# Mutations in a nanobody designed against a Treponema Se/S carrier-like domain

The target was a putative Se/S carrier protein-like domain-containing protein from Treponema.

Target sequence: MKEYLITFHTHYDSLVCMRAVNKTDNAKTGELTAKLVPVPRSVSSSCGTALKLIFKEGLAFDKDYFSQFDYDAFYYLSEDGKYVEV

Starting nanobody (VHH), numbered sequentially rather than by an antibody scheme: EVQLVESGGGLVQAGGSLRLFCAASGFAVSENFMAWLRQAPGKRREWVALIDDDGELLYADSVKDRFTISRDNAKNTVSLQMNSLKPEDTAIYFCARISLKGSGLWGQGTQVTVSS

Folding the sequences together gives this model.
Amino acid sequence: MKEYLITFHTHYDSLVCMRAVNKTDNAKTGELTAKLVPVPRSVSSSCGTALKLIFKEGLAFDKDYFSQFDYDAFYYLSEDGKYVEV
Amino acid sequence: EVQLVESGGGLVQAGGSLRLFCAASGFAVSENFMAWLRQAPGKRREWVALIDDDGELLYADSVKDRFTISRDNAKNTVSLQMNSLKPEDTAIYFCARISLKGSGLWGQGTQVTVSS
Repeated sequence: MKEYLITFHTHYDSLVCMRAVNKTDNAKTGELTAKLVPVPRSVSSSCGTALKLIFKEGLAFDKDYFSQFDYDAFYYLSEDGKYVEV
Repeated sequence: EVQLVESGGGLVQAGGSLRLFCAASGFAVSENFMAWLRQAPGKRREWVALIDDDGELLYADSVKDRFTISRDNAKNTVSLQMNSLKPEDTAIYFCARISLKGSGLWGQGTQVTVSS
């Protein structure tokens, strides 16, 4: 499993992104899961909502797909449990 | 070949109403996520209203209960009814298609100006 975290400028922006992602083929088959979570304190001291993405093994991540959404930053969760900006 | 063309923008007094229209060509609005965004001078672009392919709606809190997004599948158009307009609604409004597989599509925008 590969895990990513997306931060946004507003809560509404996160909802728009999550709604679209959950309609993708990968989400419909269960190969990708997306849910809203509080922004982890290790990522930002500010309050907010982030979108957690979990990909099944072997599924390719395409960051460019997300350029159409108004996101703030992308993070990958390393094997050490640390978020690394990508 | 694919295109979005907005219309209906203009100058209106606070408390007034305005209806924006978006004509789509090259694809069916009924099979896509369609949205309205806006950008005021010096501010970040923001999503305003969305209608998904199932017809489900999502609104920004700042416009909820004042704006209504709708689509006309026969005319292949999307509309935004804007009521109880405020000066802070002044912005360029863009019609957009959110892609589920690739890049998004935006129109050229239409100016809405709300005078106090």

All structures and binding outcomes described here were computed predictions, not experimental measurements.

## L57R/G102I

In the starting design, the first template, binder Leu57 in CDR2 only grazed target Arg19, while Gly102 in CDR3 formed a backbone hydrogen bond with target Gln68. The calculation strongly disfavored L57R/G102I. No reliable binding mode was found. An arginine near target Arg19 might be repelled, and a β-branched residue might distort the loop at Gly102, but the two effects could not be separated.

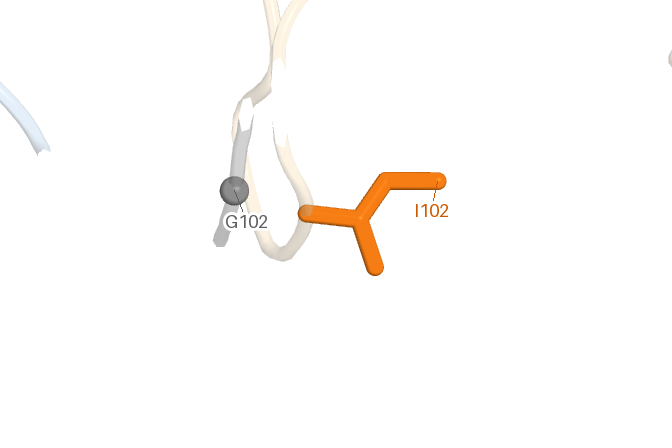
G102I with no target residue near enough to draw; in the close-ups, old side chains are gray, new ones orange and target residues blue. Here and below, any dashes link polar atoms that lie close in one sampled model; some don't hold up in repeat predictions, and the text doesn't count them.

## F33L/L50I

Binder Phe33 in CDR1 lay against Arg19, Ala20 and Lys23 of a target helix, and Leu50 in CDR2 against target Val16. The double mutation was favored by the calculation and became the template.

Leu33 kept target Ala20 and Lys23 but left Arg19, and Ile50 stayed on Val16. Binder Asp52 gained packing and a salt bridge with target Lys23, and binder Trp47 reached target Phe69, while the backbone hydrogen bond from binder Gly104 to target Gln68 was lost. The smaller residue at 33 may have let its neighbors settle closer, although this design alone could not assign the gain to either mutation.

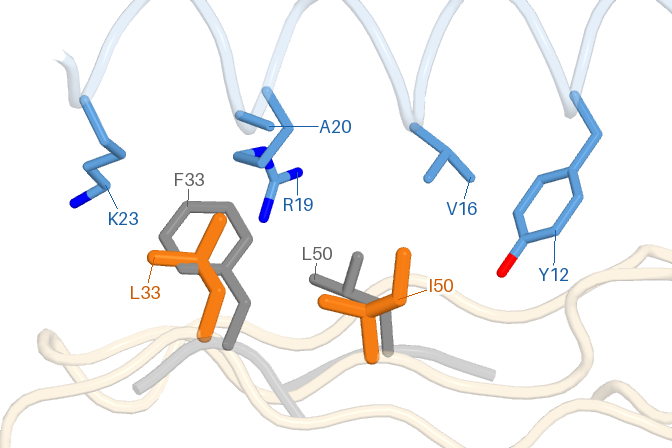
F33L/L50I with target Tyr12, Val16, Arg19, Ala20 and Lys23.

## Y59M

Binder Tyr59 in CDR2 made only marginal contact with target Tyr12. The calculation favored methionine here, and the template became F33L/L50I/Y59M. Met59 was just as peripheral, so the contacts did not explain the gain.

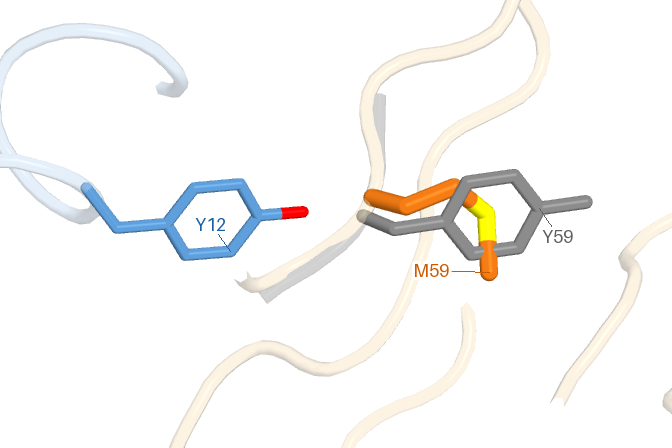
Y59M with target Tyr12.

## M59Y/L100Y

This design restored tyrosine at binder position 59, on the fringe of target Tyr12, and replaced CDR3 Leu100, which rested on target Ala20, Lys23 and Thr24. It was strongly disfavored.

Tyr100 retained only target Lys23. Binder Leu33 lost target Lys23 and binder Trp47 lost target Phe69, although the Gly104 hydrogen bond returned. The ring may have been too bulky for the surface that leucine covered, but undoing Y59M probably contributed too.

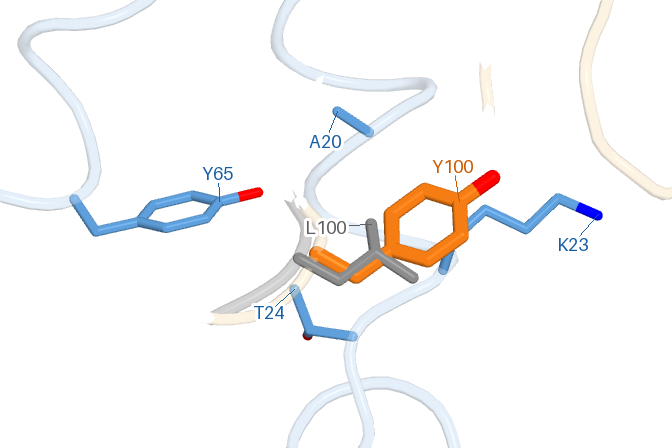
L100Y with target Ala20, Lys23, Thr24 and Tyr65.

## R97S/S103N

Binder Arg97 and Ser103, both in CDR3, each brushed target Gln68. Mutating them together was heavily disfavored by the calculation. Ser97 and Asn103 remained marginal, the latter also approaching target Asp64, and binder Gly104 again bonded to target Gln68. These small changes did not account for the penalty, which might reflect altered support for the loop.

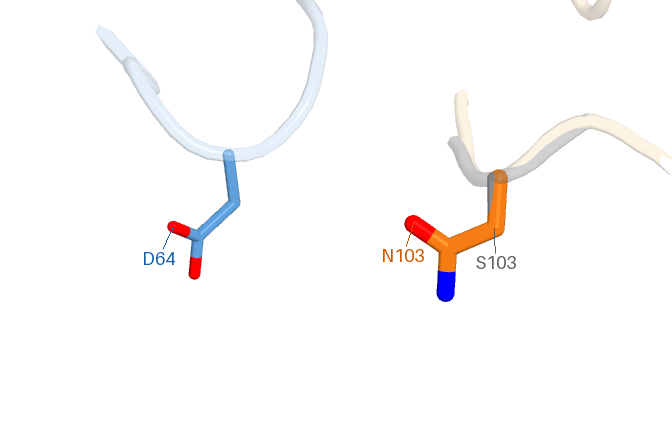
S103N with target Asp64.

## L33M/I98S

Binder Leu33 contacted target Ala20 and Lys23, and CDR3 Ile98 lay against target Phe69. L33M/I98S was disfavored by a wide margin, and the complex could not be modelled with confidence. Serine would offer little nonpolar surface to the phenylalanine ring, a plausible cause, though the flexible methionine could have shared responsibility.

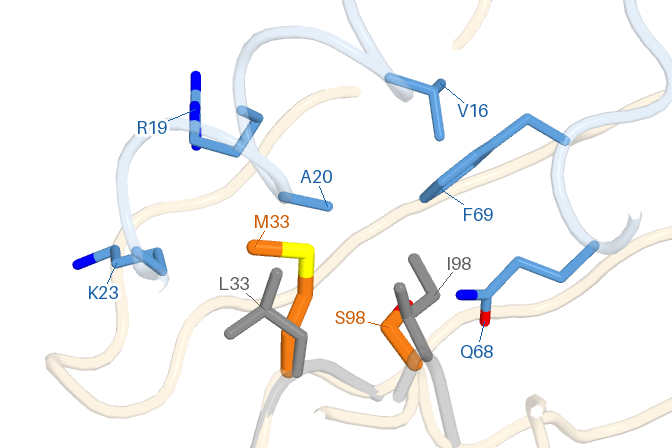
L33M/I98S laid onto the template's pose, with target Val16, Arg19, Ala20, Lys23, Gln68 and Phe69.

## G104E

In the template, binder Gly104 of CDR3 lay at the edge of target Gln68. The calculation strongly disfavored glutamate at this position and gave no dependable pose. A long, charged side chain may not have fitted there, or the loop may have needed glycine's backbone freedom.

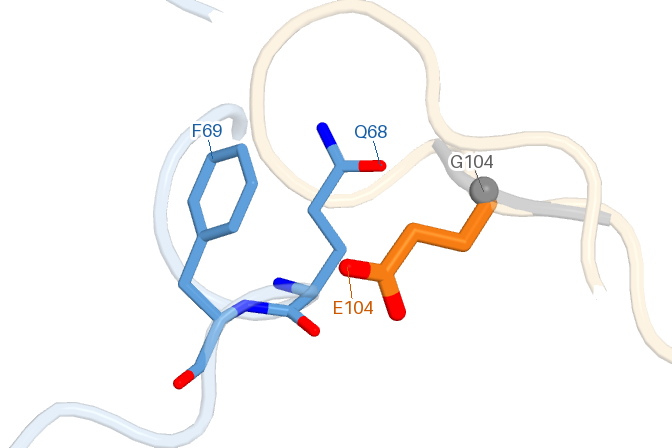
G104E laid onto the template's pose, with target Gln68 and Phe69.

## S99I

Binder Ser99 in CDR3 made backbone hydrogen bonds with target Tyr65 and Gln68. Its replacement by isoleucine was disfavored. Ile99 kept these bonds and added packing with both residues, and framework Arg44 of the binder reached target Asp70. The added contact thus brought no predicted benefit, possibly because branching strained the loop.

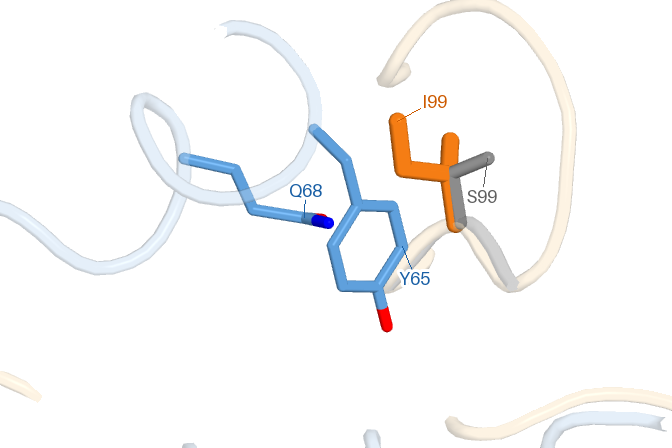
S99I with target Tyr65 and Gln68.

## D54Q

Binder Asp54 in CDR2 formed a salt bridge with target Lys23. The calculation disfavored D54Q. Neutral Gln54 hardly reached the lysine, suggesting that the charge at 54 mattered even with binder Asp52 and Asp53 close by.

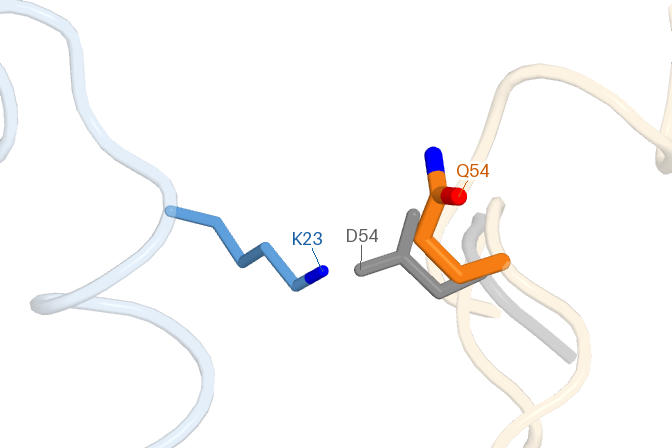
D54Q with target Lys23.

## D54K/L100K

Lysines replaced binder Asp54, a salt-bridge partner of target Lys23, and Leu100, which covered target Ala20, Lys23 and Thr24. This pair was disfavored by the calculation.

Lys54 had no persistent target contact, and Lys100 sat near the like charge of target Lys28. Binder Leu33 lost target Lys23, while binder Ile50 gained target Arg19 and the Gly104 hydrogen bond reappeared. Positive charge probably suited this basic patch poorly, though neither lysine was tested alone.

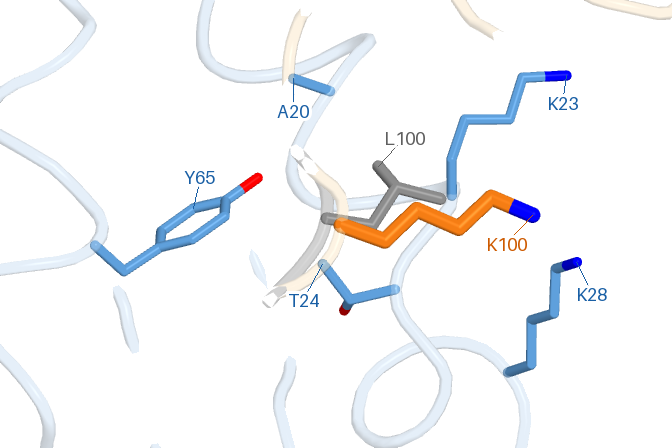
L100K with target Ala20, Lys23, Thr24, Lys28 and Tyr65.

## K101S

Binder Lys101 in CDR3 lightly touched target Asp25 and Tyr65. K101S was essentially neutral in the calculation, and the template was retained. Ser101 kept only a slight contact with target Tyr65, so the lysine had apparently gained little from the nearby aspartate.

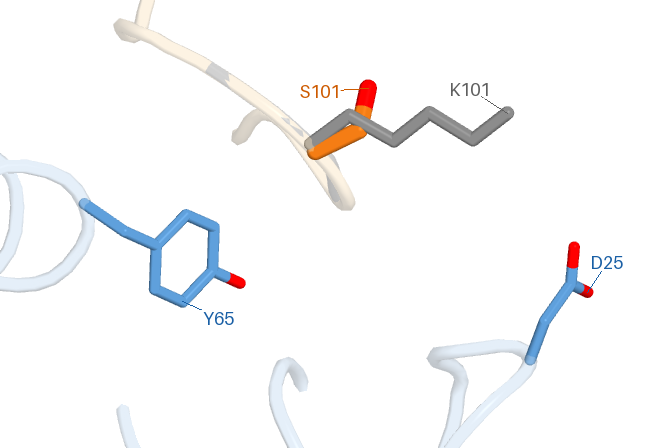
K101S with target Asp25 and Tyr65.

## L33I

Binder Leu33, lying against target Ala20 and Lys23, was exchanged for its isomer. The change was disfavored. Ile33 touched the same residues, and binder Ile50 gained contact with target Arg19. No lost contact explained the result, which may have reflected a poorer fit when the side chain branched nearer the backbone.

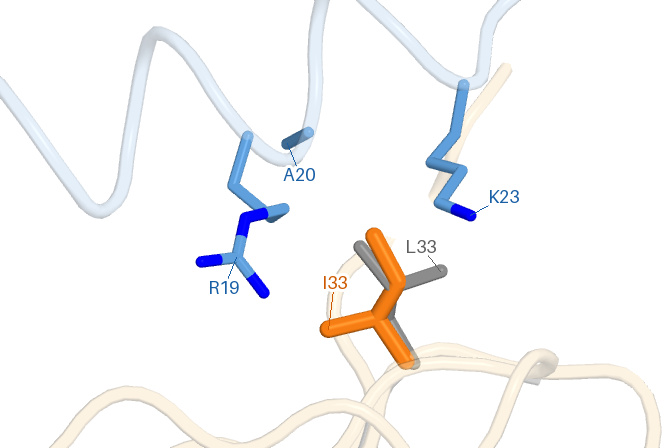
L33I with target Arg19, Ala20 and Lys23.

## L58I/S99I

Binder Leu58 in CDR2 formed a backbone hydrogen bond with target Tyr12 and nestled against Tyr12, Leu15 and Val16, while Ser99 bonded to target Tyr65 and Gln68. The calculation strongly disfavored isoleucine at both positions together.

Ile58 contacted target Leu15 and Arg19 but lost Tyr12 and Val16, and Ile99 kept its bond only to target Gln68. A new salt bridge between binder Arg44 and target Asp70 did not compensate. Because S99I alone had cost less, the loss of Leu58's anchoring probably added to the penalty.

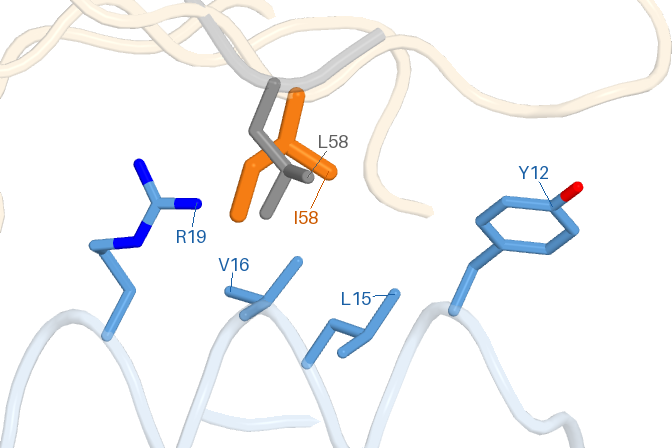
L58I with target Tyr12, Leu15, Val16 and Arg19.

## R97A

Binder Arg97, only tenuously in contact with target Gln68, was shortened to alanine. This mutation was disfavored. Ala97 made no lasting target contact, while binder Leu33 gained target Arg19 and binder Gly104 bonded to target Gln68. Together with R97S/S103N, the result suggested an indirect role for the arginine, perhaps in shaping CDR3.

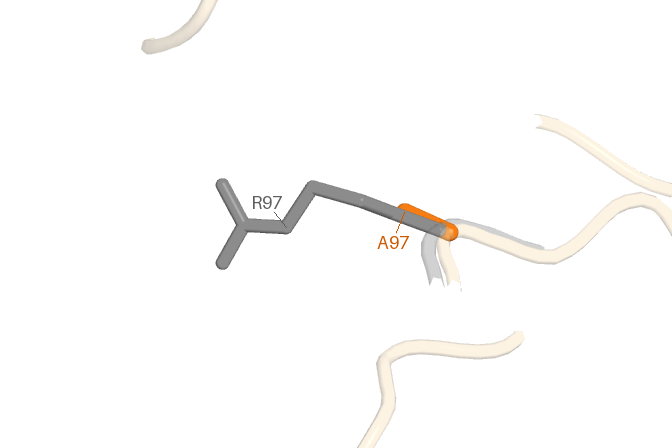
R97A, with no target residue near enough to draw.

## G102I/G104A

Binder Gly102 made a backbone hydrogen bond with target Gln68, which Gly104 only skirted. Replacing both glycines was strongly disfavored by the calculation. Ile102 lost the bond and merely grazed target Tyr65 and Gln68, whereas Ala104 gained a backbone hydrogen bond and packing with Gln68. The loop may have required glycine's flexibility, although G102I was never examined alone.

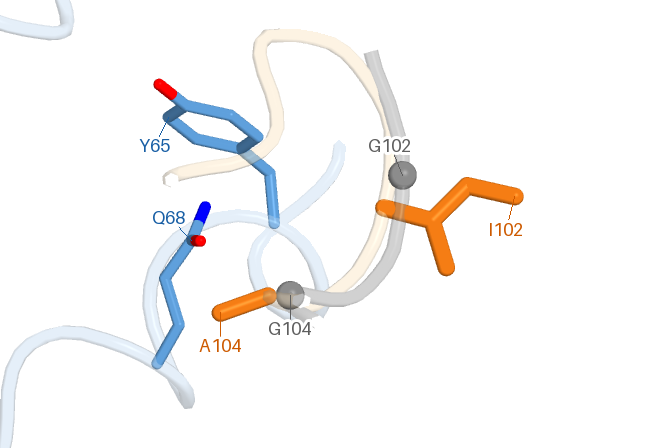
G102I/G104A with target Tyr65 and Gln68.

## L33F

Binder Leu33, in contact with target Ala20 and Lys23, was returned to the original phenylalanine. The calculation disfavored the reversion. Phe33 regained target Arg19 and the Gly104 hydrogen bond returned, but binder Asp52 no longer lay against target Lys23. This isolated a predicted benefit of leucine, which may have left more room for the aspartate beside the lysine.

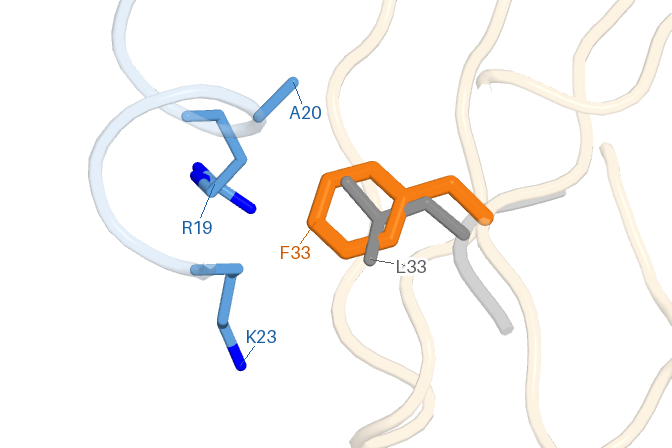
L33F with target Arg19, Ala20 and Lys23.

## I98S/L100S

Binder Ile98 rested against target Phe69, and Leu100 against target Ala20, Lys23 and Thr24. Serine at both positions was heavily disfavored.

The nanobody shifted, leaving Ser98 loosely near target Tyr12 and Val16, and Ser100 near target Gln68. Binder Leu33 moved from target Ala20 and Lys23 to Val16, binder Ala35 and Leu37 met target Tyr12, and binder Arg44 left target His9. The two nonpolar side chains had probably acted together to hold CDR3 in register.

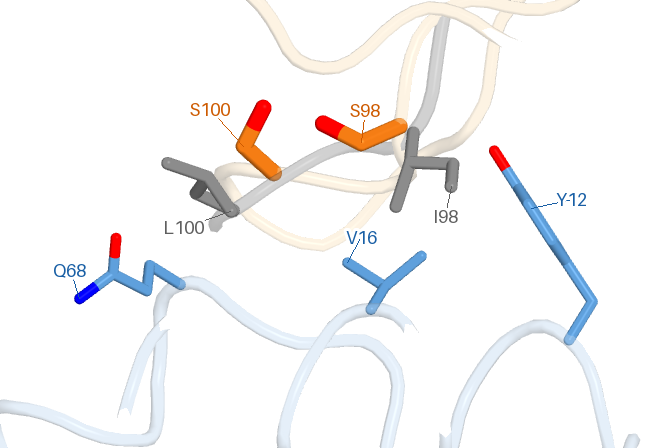
I98S/L100S with target Tyr12, Val16 and Gln68, the template binder being laid onto the new pose.

## Final design: F33L/L50I/Y59M

The best design carried F33L/L50I/Y59M and was strongly favored over the starting nanobody by the calculation. Its interface was predicted with moderate confidence.

Final sequence: EVQLVESGGGLVQAGGSLRLFCAASGFAVSENLMAWLRQAPGKRREWVAIIDDDGELLMADSVKDRFTISRDNAKNTVSLQMNSLKPEDTAIYFCARISLKGSGLWGQGTQVTVSS

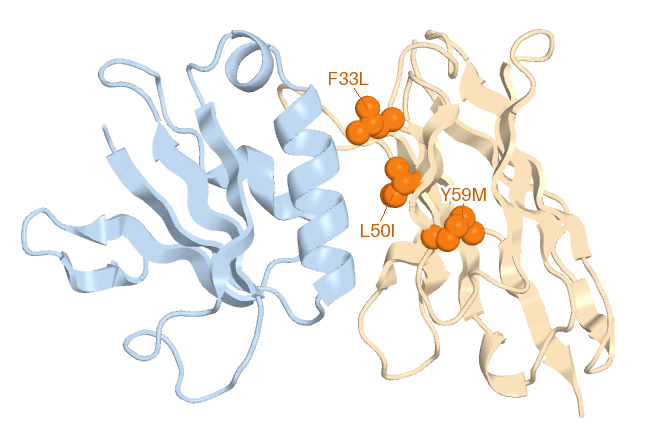
The final complex, with the target pale blue, the binder pale orange and the side chains of F33L/L50I/Y59M as orange spheres.

## What the predictions favored against this target

The predictions favored nonpolar side chains of particular shape along the target's helices. Binder Leu58, Trp47, Ile50 and Ala60 together covered target Tyr12, Leu15 and Val16. Binder Leu33 and Leu100 covered target Ala20 and Lys23, and Ile98 and Trp47 met target Phe69. At position 33, leucine was preferred to both isoleucine and phenylalanine. Met59 was preferred to tyrosine for no evident reason, and L50I was never assessed alone.

Acidic residues suited target Arg19 and Lys23, with binder Asp52 bridging both and Asp53 and Asp54 pairing with the lysine. Near target Tyr65 and Gln68, the calculation favored small CDR3 residues, with Ser99 and Gly102 making backbone hydrogen bonds and Gly104 alongside. Binder Arg97 was worth keeping despite little direct contact, whereas Lys101 could give way to serine.

The changes to avoid, several tested only in pairs, were loss of negative charge at 54, lysine near the basic patch, serine at 98 or 100, tyrosine at 100, isoleucine at 58 or 99, and larger residues at the CDR3 glycines. Extra contacts were a poor guide, since the Gly104 hydrogen bond and added packing with target Arg19 recurred in disfavored designs.